Substitutions in a minibinder against an Ignavibacteria AAA+ ATPase domain-containing protein

The site on this AAA+ ATPase domain-containing protein from Ignavibacteria is largely polar. A binder must match acidic side chains and exposed backbone, which water already solvates well, while covering scattered nonpolar patches. Here a 90-residue minibinder meets it with two helices. Nothing is measured in the laboratory: all structures and outcomes are computed predictions.

Target sequence (possibly a single domain): MLESWPNGKRILIITGKVNSGKSSKLEKIIHQLNSAGKNVNGFISRGIFSGSNKTGYNLVNISTGAEYHLASTSPKKNFNLKQGSFYFNEEVFNYIYDNAKENLTADIIALDEIGHLELQNKGFYPFFKICLKDFEGKLLIVVRNSLLESVLRKFRIHNDSVIEKS

Starting binder: NSLRRQIREVAERIIALNERLNRLANRKGIKDPELRRRIYSVLYRARPALGSASAALQRDAPEEELRRELRELRAIEREVEEMIREVERA

Backbone model:
Amino acid sequence: MLESWPNGKRILIITGKVNSGKSSKLEKIIHQLNSAGKNVNGFISRGIFSGSNKTGYNLVNISTGAEYHLASTSPKKNFNLKQGSFYFNEEVFNYIYDNAKENLTADIIALDEIGHLELQNKGFYPFFKICLKDFEGKLLIVVRNSLLESVLRKFRIHNDSVIEKS
Amino acid sequence: NSLRRQIREVAERIIALNERLNRLANRKGIKDPELRRRIYSVLYRARPALGSASAALQRDAPEEELRRELRELRAIEREVEEMIREVERA
């Protein structure tokens, strides 16, 4: 993977259907990058489950391991950004944006995931735009199959991307 | 209660140490490939350990499981502290 990440392609997109193991594949790639001495910054989502039912997400800071309660299926104080079944805490996204510059010191920035919120200019959108504009390293993002074409078009990244199916 | 509190406290310390290690490595401009592998491997091991402990607390896991999580976190804490000292000397 690391040795085969094409020269000249800045972005690796992991794509797949919901529950297709995209996050597990992302974690494996991050592990391989770290083991090769590459610094990876960014954020991954970890599902919160009650039995087999996903009731929310925690967001995990890749470099520190800090976790933030990002989304819940139940309305909660400060969880006002609705998308599908989930209410998102925008303050978590604001924190990411406010600290974006510190993330740009890495070799790789990883984001799980770029999806519906980002297509509406919300969620990771402000941070991702900074990464596209100002980050000189490589980007590693997760995008659902159903949203891939929309994401490629909105951010104009098709020519800069390698697509890897999970 | 006391075991859960100890887990949370160690986890918070590890997160702060990870922040410090990351900033230190960046500030020093560590370029040596072998040292970089060791730094980022420690950070890689810390993240799943923190996640495992967080998940165990959320499930109200049995006391025996929580003791294993705490032991693992304390080992990670020592590893990160040792790496910070090594990077300080680099």

Substitutions always refer to the binder. Each step modifies the running best, initially the starting binder, and is compared with it.

Step 1. The E19D+R47A variant shows greatly reduced predicted binding. Binder Arg47, on helix 2, forms a salt bridge with target Glu27, lies against Val60 and Ile62, and hydrogen-bonds to the Ile62 backbone. Alanine only grazes the surface, while Asp19 on helix 1 preserves the contact with target Thr64. Hydrogen bonds also shift elsewhere, but losing the arginine is the likelier cause. The pair is discarded.

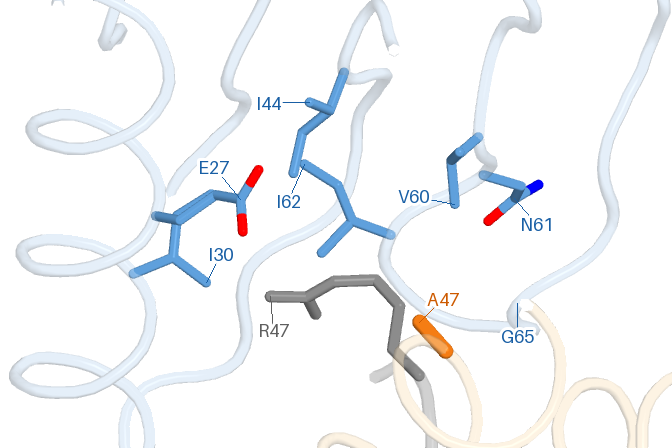
R47A near target Glu27, Val60 and Ile62, with the old side chain gray, the new one orange and target residues blue. Throughout, dashed lines are the polar contacts of just the one model drawn; the discussion ignores those that don't recur across predictions.

Step 2. With L43Y+R47Y, the binder is predicted to grip the target far worse. Binder Leu43, on helix 2, only brushes target Ser63, and the variant cannot be placed reliably. Tyrosine lacks the charge that pairs Arg47 with target Glu27, although added bulk at either position could also interfere. Neither substitution is kept.

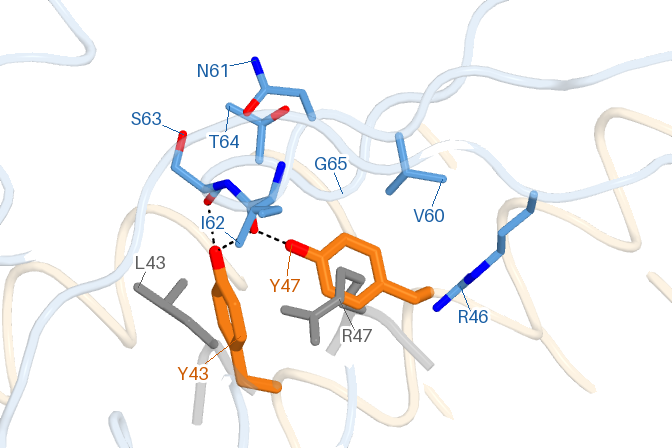
R47Y and L43Y beside target Val60, Ile62 and Ser63.

Step 3. The N26V+R37K variant is expected to bind more tightly than the running best. On helix 1, Val26 replaces a hydrogen bond to target Thr105 with packing, which may suit the threonine's methyl group. On helix 2, Lys37 retains the arginine's contacts with target Ala36 and Gly37 but leaves Ser35. Their contributions cannot be separated, and both enter the running best.

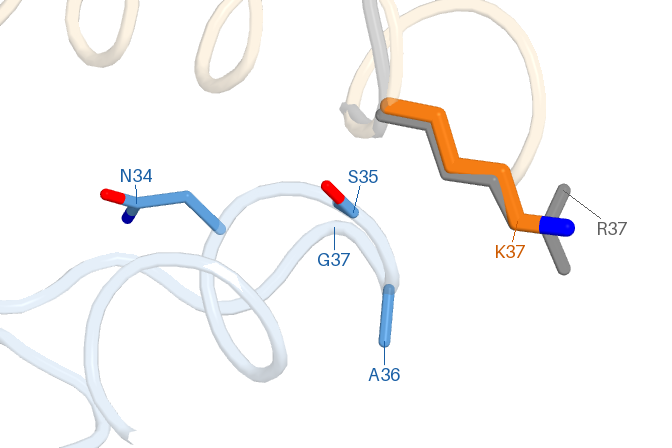
R37K beside target Ser35, Ala36 and Gly37.

Step 4. For R23Q+Y44L, the model suggests that binding deteriorates. Gln23, on helix 1, gives up the salt bridge to target Glu102. Leu44, on helix 2, still rests against target His31 and Asn34 but lacks the hydroxyl that bonds to His31 and offers no flat aromatic face. Either change could matter, and both are dropped.

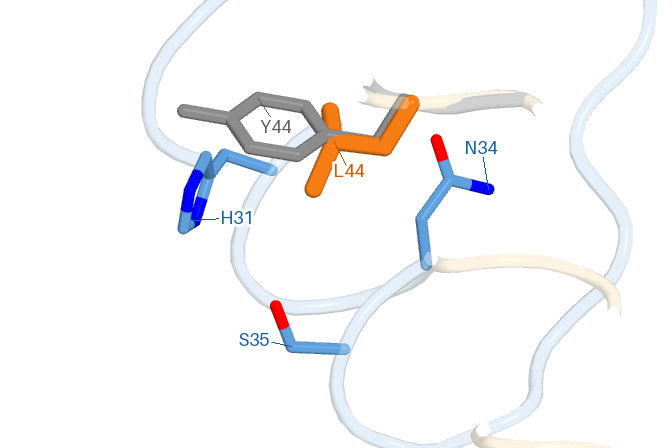
Y44L beside target His31 and Asn34.

Step 5. The E19L+K37E variant shows reduced binding in the prediction. Leu19 removes a negative charge near target Glu102 and contacts Thr64, which looks harmless. Glu37, however, largely loses the lysine's packing on target Ala36 and Gly37. These residues lie at the C-terminal end of a helix, where an acid is generally unwelcome, so the charge reversal is the more plausible cause. The running best stands.

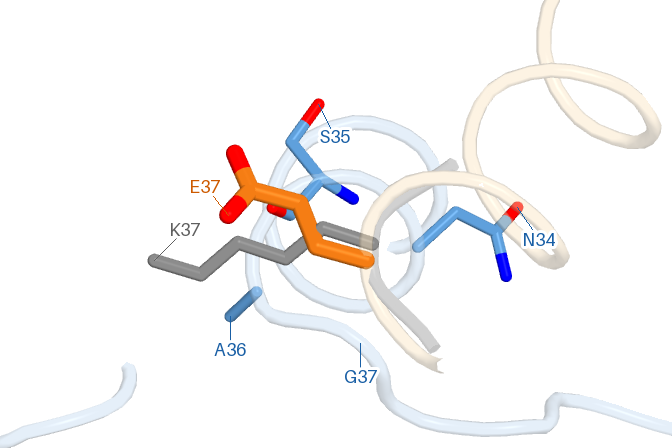
K37E near target Ser35, Ala36 and Gly37.

Step 6. With I15V+R36H, the modelled grip is much weaker. Val15, on helix 1, keeps the contact with target Ala66. His36, on helix 2, retains the backbone hydrogen bond to target Gly37 and reaches Lys38 and Asn39, but loses the salt bridge to Asp107. Binder Val26, Lys37 and Tyr40 each lose a contact too, suggesting a shifted fit that new contacts do not repay. The variant is set aside.

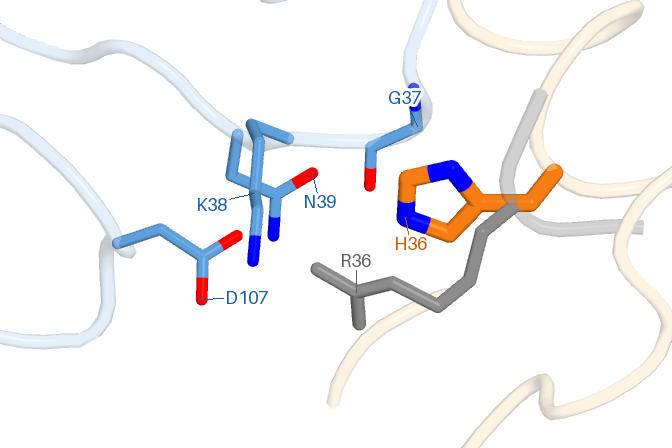
R36H among target Gly37, Lys38, Asn39 and Asp107.

Step 7. The K37I+G51R variant is predicted to bind far less tightly, and no dependable complex emerges. Isoleucine puts an uncharged, branched group where binder Lys37 meets target Ala36 and Gly37. Binder Gly51, on helix 2, sits just off target Arg46 and Glu67, where an arginine might be crowded or repelled by Arg46. Both explanations are conjectural, and neither substitution is retained.

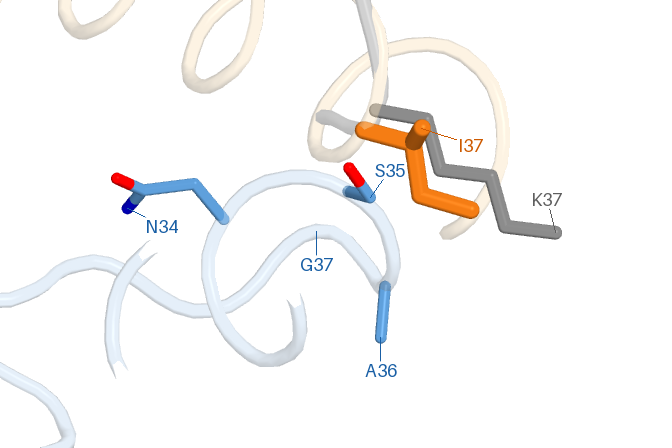
K37I, laid onto the earlier design's pose, near target Ala36 and Gly37.

Step 8. For V42L+P48M, predicted binding improves. Both positions are on helix 2 and previously make no stable target contact; afterwards, Met48 merely skims target Glu27. Direct contacts therefore explain little, though replacing proline may regularize the helix. Binder Tyr44 gains packing on target Ile30 while losing its hydrogen bond to His31, and binder Arg47 and Glu19 settle against target Gly65 and Thr64, respectively. Both substitutions are carried forward.

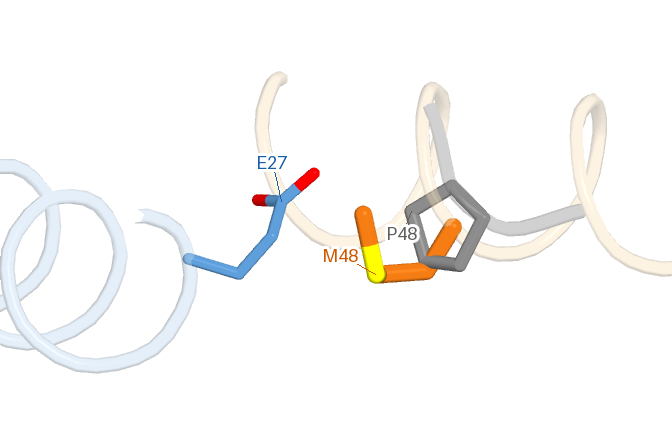
P48M near target Glu27.

Step 9. The E19Q+R23Q variant shows essentially unchanged computed binding. Gln19 stays on target Thr64 and removes the like charge near Glu102, while Gln23 forfeits the salt bridge to that same glutamate. The effects may cancel, or the bridge may matter little, which would implicate Y44L in step 4. The pair is not adopted.

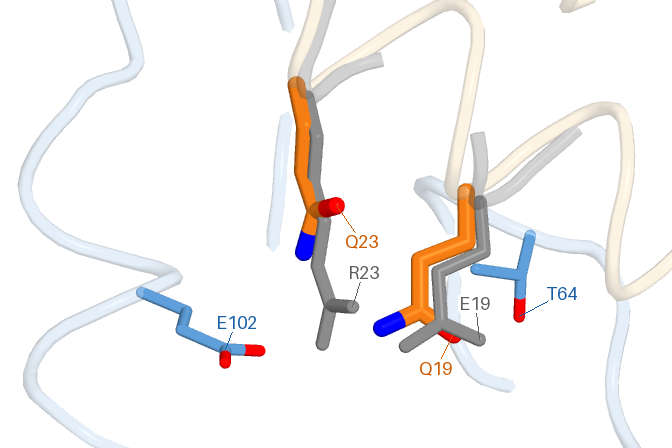
E19Q and R23Q beside target Thr64 and Glu102.

Step 10. With I15T+Q58F, the binder is expected to hold the target far worse. Binder Ile15 covers target Gly65 and Ala66, and Gln58, on helix 2, hydrogen-bonds to the backbone of target Phe49. Threonine makes the first site more polar, and phenylalanine cannot supply that bond. The variant has no reliable pose to distinguish these explanations and is discarded.

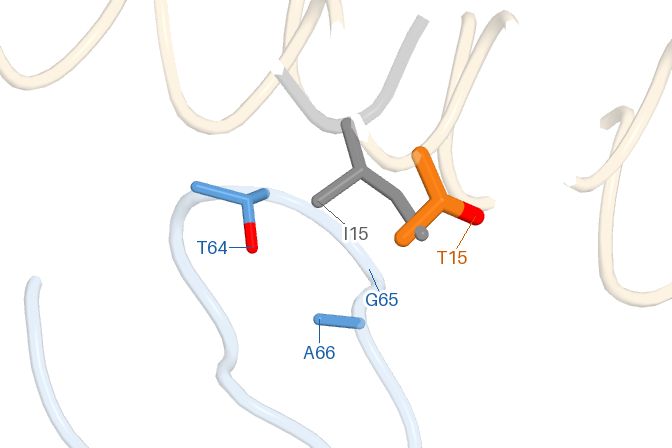
I15T near target Thr64, Gly65 and Ala66.

Step 11. The V26Y+M48L variant is modelled as binding about as tightly as the running best. Tyr26 lies against target Thr105 as valine does, so the larger ring appears to add little. Leu48 loses the faint contact with target Glu27, and binder Glu19 leaves target Thr64. Methionine itself thus seems inessential, but the running best stays as it is.

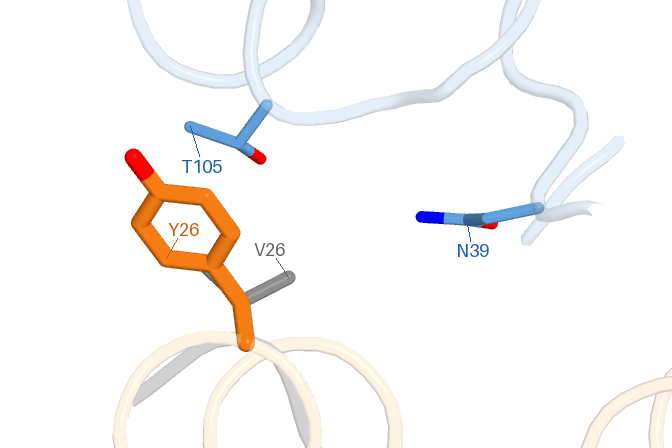
V26Y beside target Asn39 and Thr105.

Step 12. For I15V+I76V, binding probably persists unchanged in the model. Val15 loses target Gly65 but holds Ala66, and position 76, on helix 3, has no lasting target contact with either residue. This tolerance points toward R36H as the problem in step 6, although the background differs. Neither valine is carried forward.

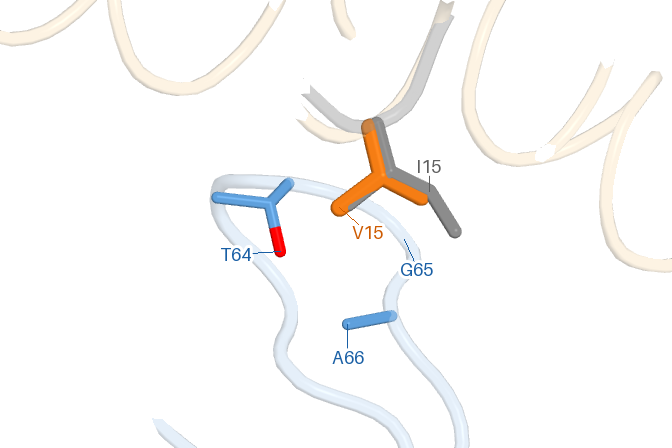
I15V beside target Gly65 and Ala66.

Step 13. The E19H+S41R variant shows much the same predicted binding. His19 keeps target Thr64 and replaces the like-charge encounter with Glu102 by packing and a hydrogen bond. On helix 2, Arg41 turns a marginal contact into packing and a backbone hydrogen bond with target Ser35. The new bonds may only repay the cost of displacing water, and the pair is not kept.

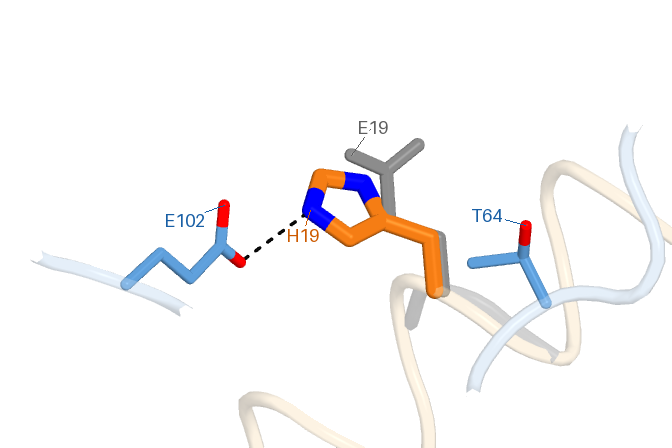
E19H beside target Thr64 and Glu102.

Step 14. With R36K+G51A, the computed grip is about the same. Lys36 still rests on target Gly37 but loses both the backbone hydrogen bond and the Asp107 salt bridge. That bridge therefore seems dispensable, and its loss alone is unlikely to explain step 6. Ala51, like glycine, scarcely reaches target Arg46 and Glu67. The running best is unchanged.

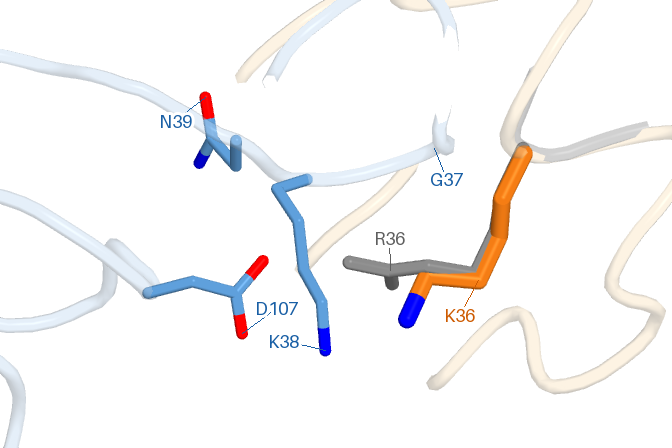
R36K near target Gly37 and Asp107.

Step 15. The N18Q+R47N variant is predicted to bind much less tightly, with no trustworthy placement. Binder Asn18, on helix 1, hydrogen-bonds to the target Thr64 backbone, a geometry that the longer glutamine may disturb. Asn47 has neither the charge nor the reach to link target Glu27 with Ile62 as arginine does. Both substitutions are dropped.

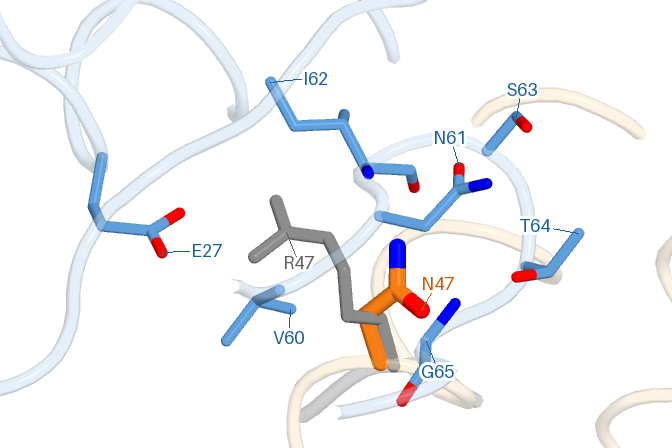
R47N, laid onto the earlier design's pose, near target Glu27, Val60 and Ile62.

The best design overall is that of step 8, carrying N26V+R37K+V42L+P48M. It has a confidently modelled interface and is predicted to bind far better than the starting binder.

Final binder: NSLRRQIREVAERIIALNERLNRLAVRKGIKDPELRKRIYSLLYRARMALGSASAALQRDAPEEELRRELRELRAIEREVEEMIREVERA

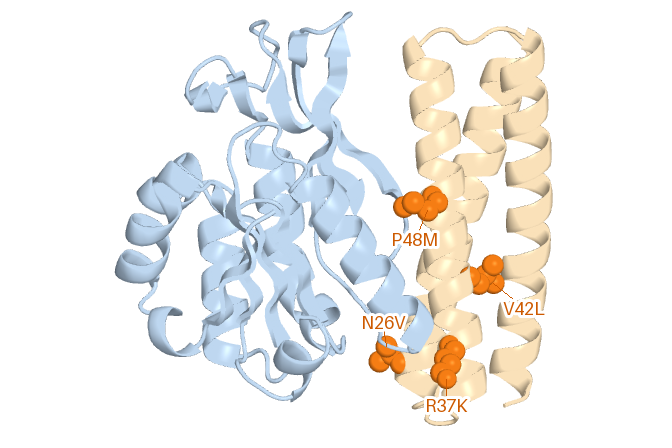
The final complex, with the target pale blue, the binder pale orange and side chains that differ from the start as orange spheres.

The predictions favor arginine at binder position 47, spanning target Glu27 and the Val60 to Gly65 segment. Every variant lacking it fares far worse, although each carries a second substitution. Around it, the model uses a branched nonpolar residue at 15 over target Ala66 and tyrosines at 40 and 44 along the target's Ile30 to Asn39 stretch. Binder Asn18, Asn22, Ser54 and Gln58 hydrogen-bond to target Thr64, Ser63, Glu67 and Phe49, respectively.

The predictions also favor long, basic side chains at binder positions 36 and 37, a residue at 26 that packs on target Thr105, and a small one at 51. Leu42 together with a non-proline residue at 48 appears helpful, whereas extra hydrogen bonds from 19 and 41 bring no evident gain. With the caveat that all were tried in pairs, the substitutions to avoid are histidine at 36, glutamate or isoleucine at 37, leucine at 44, arginine at 51, threonine at 15, phenylalanine at 58 and, above all, replacements of Arg47.